Researcher: The target is an ASCH domain-containing protein from Verrucomicrobia bacterium SCN 57-15: MILSFGLAKAPALAKTKTVTRRDWSDKYASQFRPGTIHSAWTAAPYARGKFIGKIEIISIQREALVNLSKSREYAREELRKEGGLWTLPEFLKLFEELRFGHPFRVEFKWL

The starting nanobody, numbered sequentially along its chain, is: QVQLQESGGGLVQAGGSLRLSCAASGIIFRVIYSAWYRQTPGKQRERIAIIFSDGSTNYVDSVKGRFTISRDDAKNTMYLQMNSLIPEDTAVYYCNLAQGRYRDAEEFWGRGTQVTVSS

Computed backbone of the complex, before any changes:
């Protein structure tokens, strides 16, 4: 499968981003089981995206986005893994459609 | 597809003011944020001000209280009011717009406008 990192392209290119949050259906998410290998891109090909590299899924589970607000230590580490580009208030504004749901927290490693 | 054009740059004496404009044209939908960046030769481009779709803003410490980002949605134009300019503000200023959904968002950049602050 393809994962795009449009707004997080810099930490994806640097391969320092190891967590992404996705508002996927259960059916679509089932393709990203631990151990599966996928292609990372700076954006979708139709948006002039470029291939970055291959990733392997470490874990995938639903997690309420509001959990980031419940522990400063957890938020700091998660924001670092998300790419370190945003403060918590900024991150929550960027992902408004995810705010009240249980998006999939996807942890991965670069190959 | 989206084109951004900066204007309002130029030469100004220290303590002076400038207002930069960024006009956006093309197909604009679901704007996530607009931002101003600046770059000096040999250094990385730095985001100095950002305005989100809900109107909230953030600034780097070096410009807080002196610079104000704003937006006119009817004109698809973003502004940077720069007051109390100092020589260290000398840079090329770029406007930036992000639109779409966060993972599939597309960023657009202007060509830049030079701001030079003389002592």
């Amino acid at each position: 499968m393809i994962l795009s990192f449009g707004l997080a392209k810099a930490p994806a290119l640097a391969k320092t981003k190891t967590v992404t949050r996705r508002d996927w259906s259960d059916k679509y998410a089932s393709q990203f089981r631990p151990g599966t290998i996928h292609s990372a891109w700076t954006a979708a090909p139709y948006a002039r995206g470029k291939f970055i590299g291959k990733i392997e899924i470490i874990s995938i589970q639903r997690e309420a986005l509001v959990n980031l607000s419940k522990s400063r230590e957890y938020a700091r580490e998660e924001l670092r893994k998300e790419g370190g580009l945003w403060t918590l208030p900024e991150f929550l504004k960027l992902f408004e459609e995810l705010r009240f749901g249980h998006p999939f927290r996807v942890e991965f490693k670069w190959l | 597809q989206v084109q951004l054009q900066e204007s309002g740059g130029g030469l100004v004496q220290a303590g002076g003011s400038l207002r930069l404009s960024c006009a956006a044209s093309g197909i604009i939908f679901r704007v996530i944020y607009s931002a101003w960046y600046r770059q000096t030769p040999g250094k990385q481009r730095e985001r100095i001000a950002i305005i989100f779709s809900d109107g909230s803003t953030n600034y780097v410490d070096s410009v807080k209280g002196r610079f104000t980002i704003s937006r006119d949605d009817a004109k698809n134009t973003m502004y940077l009011q720069m007051n109390s300019l100092i020589p260290e503000d000398t840079a090329v200023y770029y406007c930036n717009l992000a639109q779409g959904r966060y993972r599939d968002a597309e960023e657009f950049w202007g060509r830049g406008t030079q701001v030079t602050v003389s002592s």

Modeller: All structures and outcomes here are computed, and none is confirmed by experiment.

Researcher: What do tyrosine in place of Phe52 and arginine in place of Ser56, both in the binder's CDR2, do to the strength of the complex?

Modeller: They are predicted to weaken it greatly. Originally Phe52 rests against target Glu90 and Lys93, and Ser56 hydrogen-bonds to that lysine. The variant has no reliable pose, so repulsion between arginine and lysine is only a possible cause.

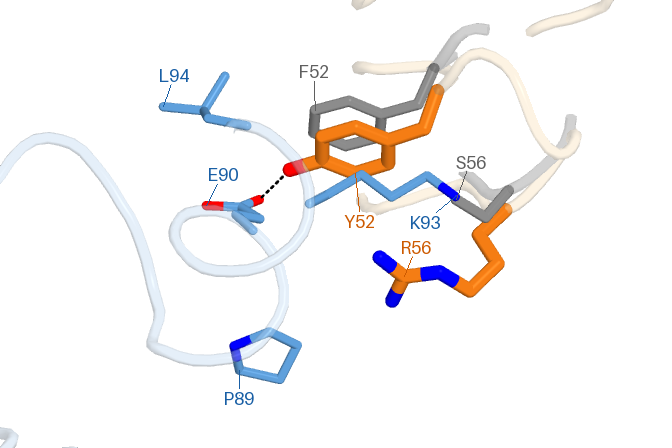
Tyrosine replaces Phe52 and arginine replaces Ser56 near target Glu90 and Lys93, with old side chains gray, new ones orange and target residues blue. In every panel, a dashed line is a polar contact in that particular model; the text counts only contacts that most of the models share.

Researcher: What is the expected affinity change with histidine in place of Ile50, aspartate in place of Phe52 and alanine in place of Tyr102?

Modeller: A predicted decrease. Ile50 in CDR2 normally meets target Trp86, while Tyr102 in CDR3 touches target Phe95 and Leu98 and hydrogen-bonds to the Arg21 backbone. The new placement is uncertain, but losing so much nonpolar surface probably hurts.

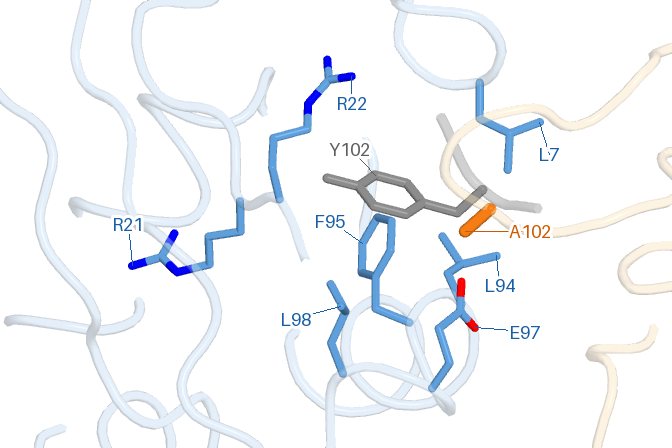
Alanine in place of Tyr102, overlaid on the earlier pose near target Arg21, Phe95 and Leu98.

Researcher: Do lysine in place of Tyr33, tyrosine in place of Phe52 and proline in place of Tyr102 sacrifice binding strength?

Modeller: Yes, the predicted loss is large, and no dependable pose emerges. Tyr33 in CDR1 ordinarily covers target Leu7, Trp86 and Leu94, a hydrophobic patch likely to suit lysine poorly. Proline may also distort CDR3.

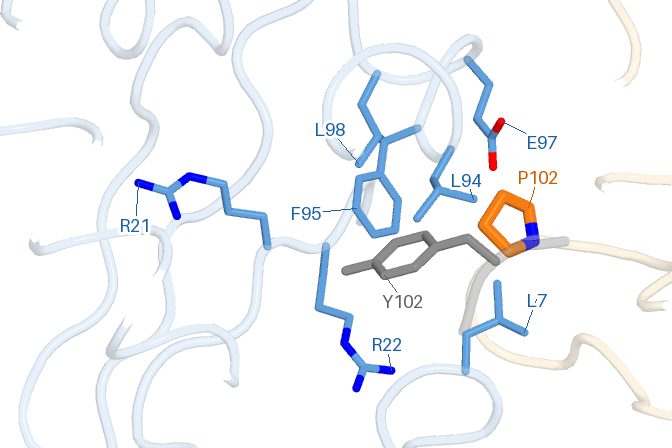
Proline in place of Tyr102, overlaid on the earlier pose near target Leu7, Phe95 and Leu98.

Researcher: Give me a call on leucine in place of Phe52 with methionine in place of Tyr102: keep, cut, or indifferent?

Modeller: Cut; modelled binding worsens sharply. Both swaps are hydrophobic, but they remove the rings lying against target Lys93 and Phe95. Shape may matter at one or both sites, though there is no trustworthy pose to check.

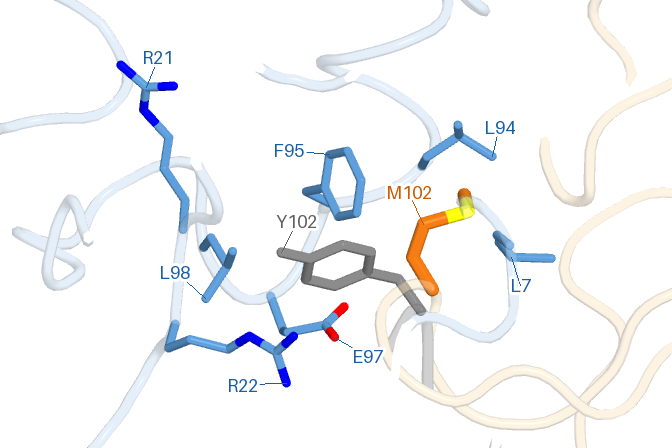
Methionine in place of Tyr102, overlaid on the earlier pose near target Phe95 and Leu98.

Researcher: What do leucine in place of Ile50 and arginine in place of CDR3's Glu107 do to the complex?

Modeller: Nothing notable to its predicted strength, so the start remains the best design so far. Leucine keeps the contact with target Trp86, and arginine the one with Leu7. Binder Phe52 gains contact with target Glu97, while binder Asn58 loses its hydrogen bond to Glu90.

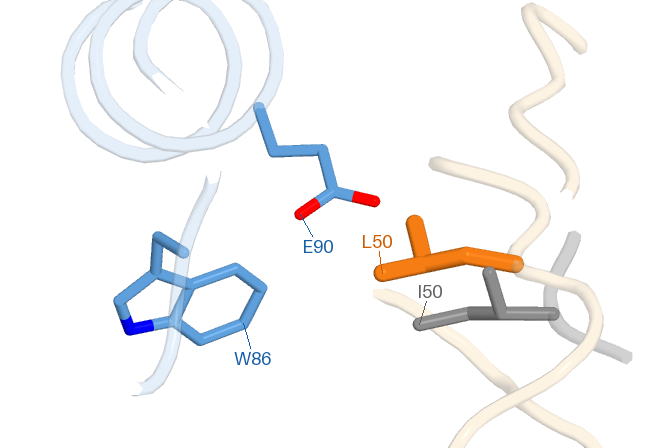
Leucine in place of Ile50, beside target Trp86 and Glu90.

Researcher: What affinity change is expected from proline in place of Tyr33 and isoleucine in place of Tyr102?

Modeller: A large predicted decrease, with no settled pose. The binder gives up the rings facing target Trp86, Leu94 and Phe95, and smaller side chains presumably cover that surface less well.

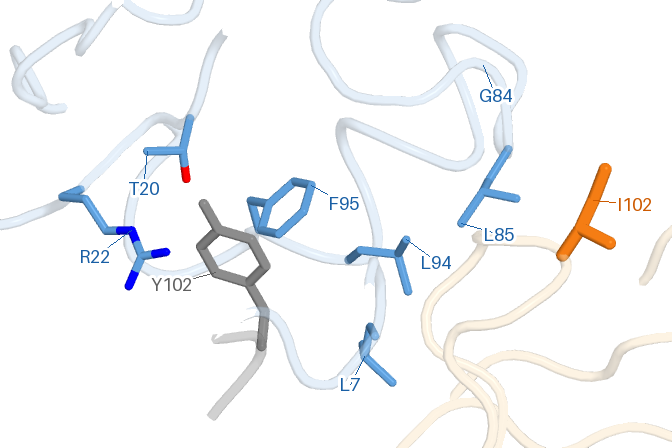
Isoleucine in place of Tyr102, overlaid on the earlier pose near target Leu7, Leu94 and Phe95.

Researcher: Do tyrosine in place of Phe52 and phenylalanine in place of Tyr102 sacrifice strength?

Modeller: Yes, a great deal in the prediction. One swap adds a hydroxyl near target Glu90 and Lys93; the other removes one from the residue that hydrogen-bonds to target Arg21. Without a reliable pose, the contacts cannot explain so large a loss.

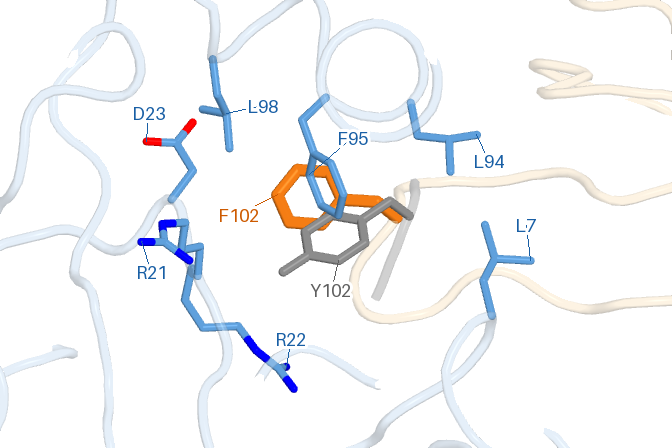
Phenylalanine in place of Tyr102, near target Arg21, Phe95 and Leu98.

Researcher: Keep, cut, or indifferent on lysine in place of Phe52 with valine in place of Tyr102?

Modeller: Cut; predicted binding worsens. The placement is unresolved, but lysine could bring like charge toward target Lys93, and valine may be too short to reach target Phe95 and Leu98.

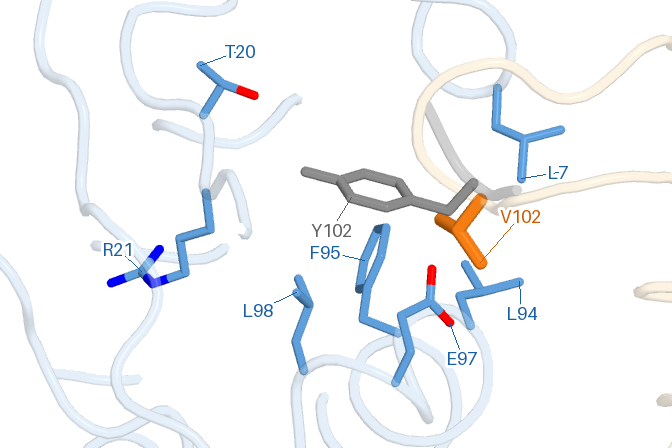
Valine in place of Tyr102, overlaid on the earlier pose near target Phe95 and Leu98.

Researcher: What do histidine in place of Ile50 and phenylalanine in place of Ser56 do to the strength of the complex?

Modeller: They weaken it in the prediction, leaving the pose uncertain. Histidine may be too polar a partner for target Trp86, which accepts isoleucine or leucine, and phenylalanine lacks serine's hydroxyl for bonding to target Lys93.

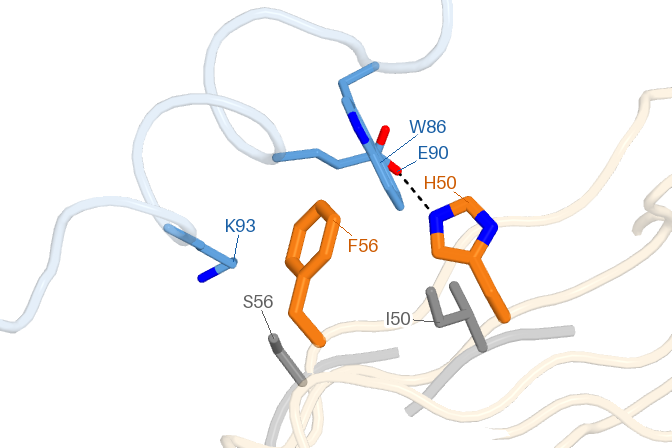
Histidine in place of Ile50 and phenylalanine in place of Ser56, near target Trp86 and Lys93.

Researcher: What is the expected affinity change with glutamine in place of Asp54 and threonine in place of Ser56?

Modeller: A predicted increase, making this the best design so far. Asp54's salt bridge to target Lys93 becomes a hydrogen bond, and the longer glutamine also lies against target Glu97, with a backbone hydrogen bond to it. Threonine keeps serine's bond to Lys93 and adds packing. This broader CDR2 contact may explain the gain, though binder Tyr102 also trades target Phe95 for Asp23.

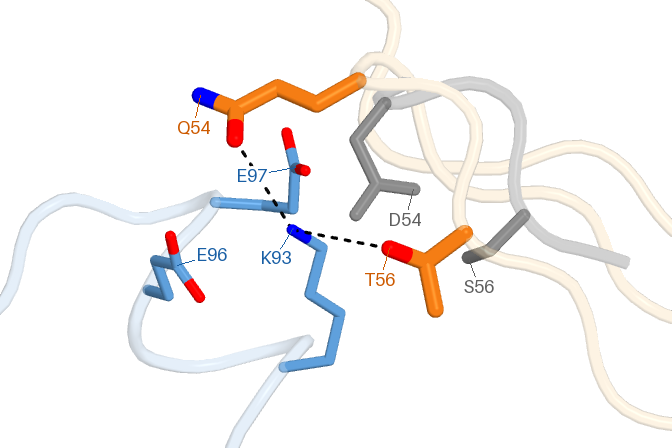
Glutamine in place of Asp54 and threonine in place of Ser56, beside target Lys93, Glu96 and Glu97.

Researcher: On that design, do valine in place of CDR1's Ile32 and arginine in place of Tyr102 sacrifice strength?

Modeller: Yes, predicted strength falls. Ile32 rests on target Leu98, whereas valine only grazes Leu7 and Leu94. Arginine exchanges tyrosine's contacts with target Asp23, Leu98 and Phe100 for Leu7 and the Leu94 backbone. Binder Arg103 gains contacts but approaches target Arg22, where like charges may repel.

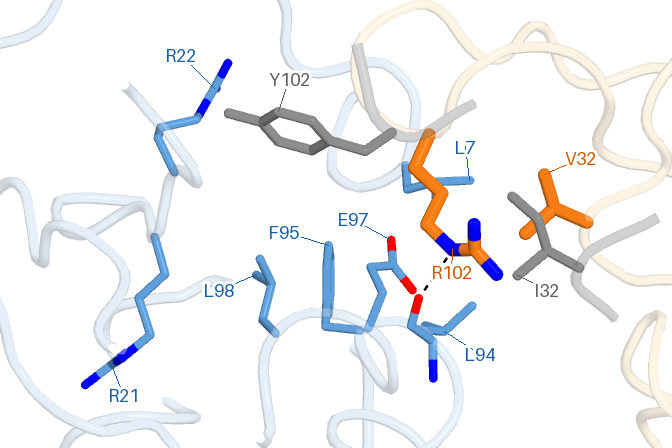
Arginine in place of Tyr102 and valine in place of Ile32, near target Leu7, Arg22, Leu94 and Leu98.

Researcher: What is your call on glycine in place of Arg103 with aspartate in place of Glu107?

Modeller: Keep; predicted binding improves, and both swaps carry forward. The old CDR3 residues hardly touch the target. In a shifted pose, Gly103 hydrogen-bonds through its backbone to target Arg22, while Asp107 meets target Leu7 and forms a salt bridge with Lys9. Binder Arg30 also pairs with target Glu97. Glycine's flexibility may let the loop settle, but neither swap is isolated.

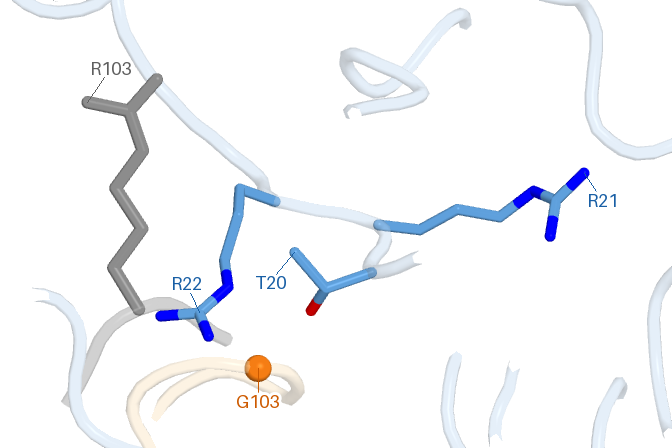
Glycine in place of Arg103 near target Arg21 and Arg22, with the old binder overlaid on the new pose.

Researcher: What do valine in place of Ile32, threonine in place of Asn58 and leucine in place of Gln99 do to the complex?

Modeller: They are predicted to strengthen it, giving a new best design so far. Valine loosens contact with target Leu94, threonine keeps CDR2's hydrogen bond to target Glu90, and CDR3 position 99 has no steady contact either way. That explains little, so the benefit may be indirect: binder Tyr33 and Phe52 gain contact with target Leu7 and Trp86, respectively.

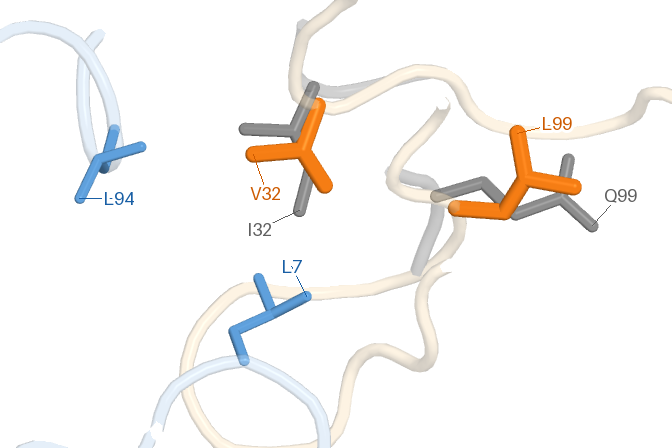
Valine in place of Ile32 and leucine in place of Gln99, with target Leu7 and Leu94.

Researcher: What affinity change is expected with arginine in place of both Tyr102 and Gly103?

Modeller: A large predicted decrease. Tyr102 by now nestles among target Leu7, Phe91, Leu94 and Phe95, and arginine finds no steady partner, probably because its charge suits that patch poorly. Position 103 bonds to the target's Asp23 backbone instead of Arg22. The pose shifts, breaking salt bridges from binder Arg101 and Asp104 to target Asp23 and Arg22.

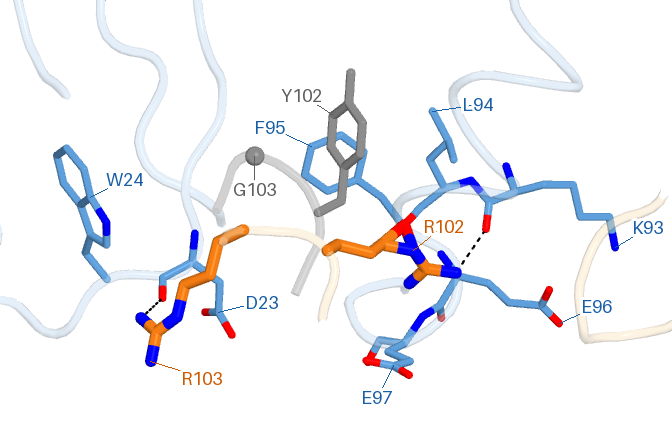
Arginines in place of Tyr102 and Gly103, near target Asp23, Leu94 and Phe95.

Researcher: Does glycine in place of both Ser53 and Asp104 sacrifice strength?

Modeller: Yes, modelled binding weakens. Asp104 pairs with target Arg22 and hydrogen-bonds to Trp24, and glycine does neither. Position 53 in CDR2 goes from no steady contact to brushing target Glu97. The pose moves, and new contacts with target Glu97 and Leu98 apparently fail to compensate.

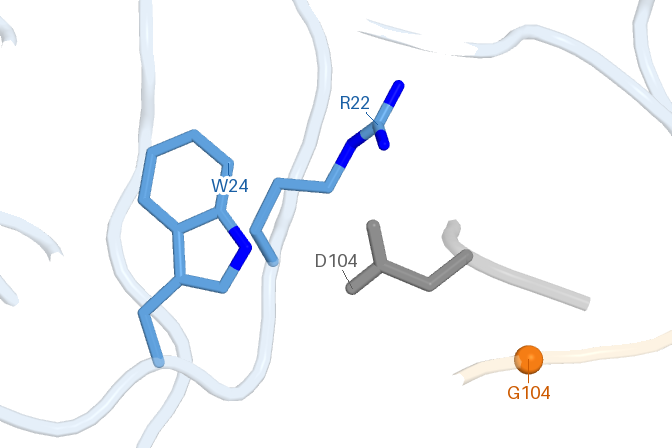
Glycine in place of Asp104, near target Arg22 and Trp24.

Researcher: Keep, cut, or indifferent on aspartate in place of Gln54, arginine in place of Tyr102 and glycine in place of Asp104?

Modeller: Cut; predicted binding worsens. In a shifted pose, Asp54 restores the salt bridge to target Lys93 but gives up contact with Glu96 and sits near the like-charged Glu97. Arg102 loses tyrosine's hydrophobic contacts, and Gly104 only skims target Leu98 instead of holding Arg22 and Trp24. Any of these could contribute.

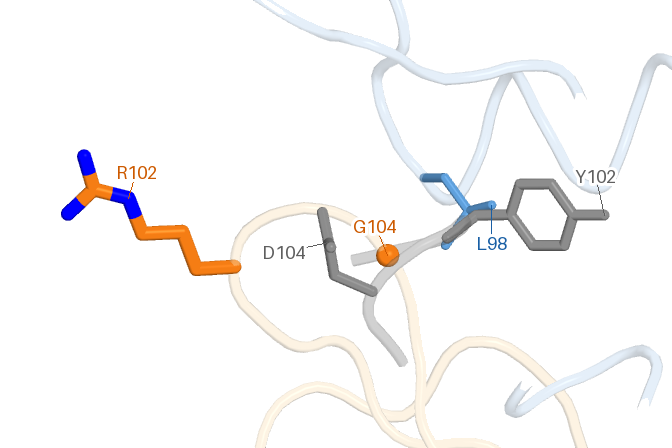
Arginine in place of Tyr102 and glycine in place of Asp104 near target Leu98, with the old binder overlaid on the new pose.

Researcher: Which design is best overall?

Modeller: The one carrying Val32, Gln54, Thr56, Thr58, Leu99, Gly103 and Asp107. It is predicted to bind far better than the start, with moderate confidence in its interface: QVQLQESGGGLVQAGGSLRLSCAASGIIFRVVYSAWYRQTPGKQRERIAIIFSQGTTTYVDSVKGRFTISRDDAKNTMYLQMNSLIPEDTAVYYCNLALGRYGDAEDFWGRGTQVTVSS

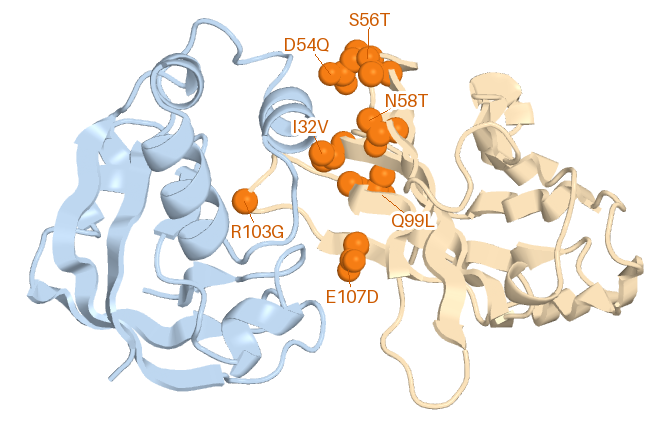
The final complex, with the target pale blue, the binder pale orange and side chains that differ from the start as orange spheres.

Researcher: What does this target want from a binder?

Modeller: The predictions favor aromatic cover for its hydrophobic surface: binder Tyr33 and Phe52 over target Trp86 and Leu94, and binder Tyr102 among target Leu7, Phe91, Leu94 and Phe95. An aliphatic side chain at binder position 50 adds support against Trp86.

Around that core, they favor neutral polar residues at binder positions 54, 56 and 58, facing target Glu90, Lys93 and Glu96, and glycine at binder position 103. Complementary charges complete the rim, with binder Arg30, Arg47, Arg101, Asp104 and Asp107 pairing with target Glu97, Glu90, Asp23, Arg22 and Lys9, respectively.

They disfavor replacing the three aromatics, even with similar rings, as well as histidine at binder position 50, bulky residues at 56 and glycine at 104. Every variant combines swaps, so each preference at a single position remains an inference.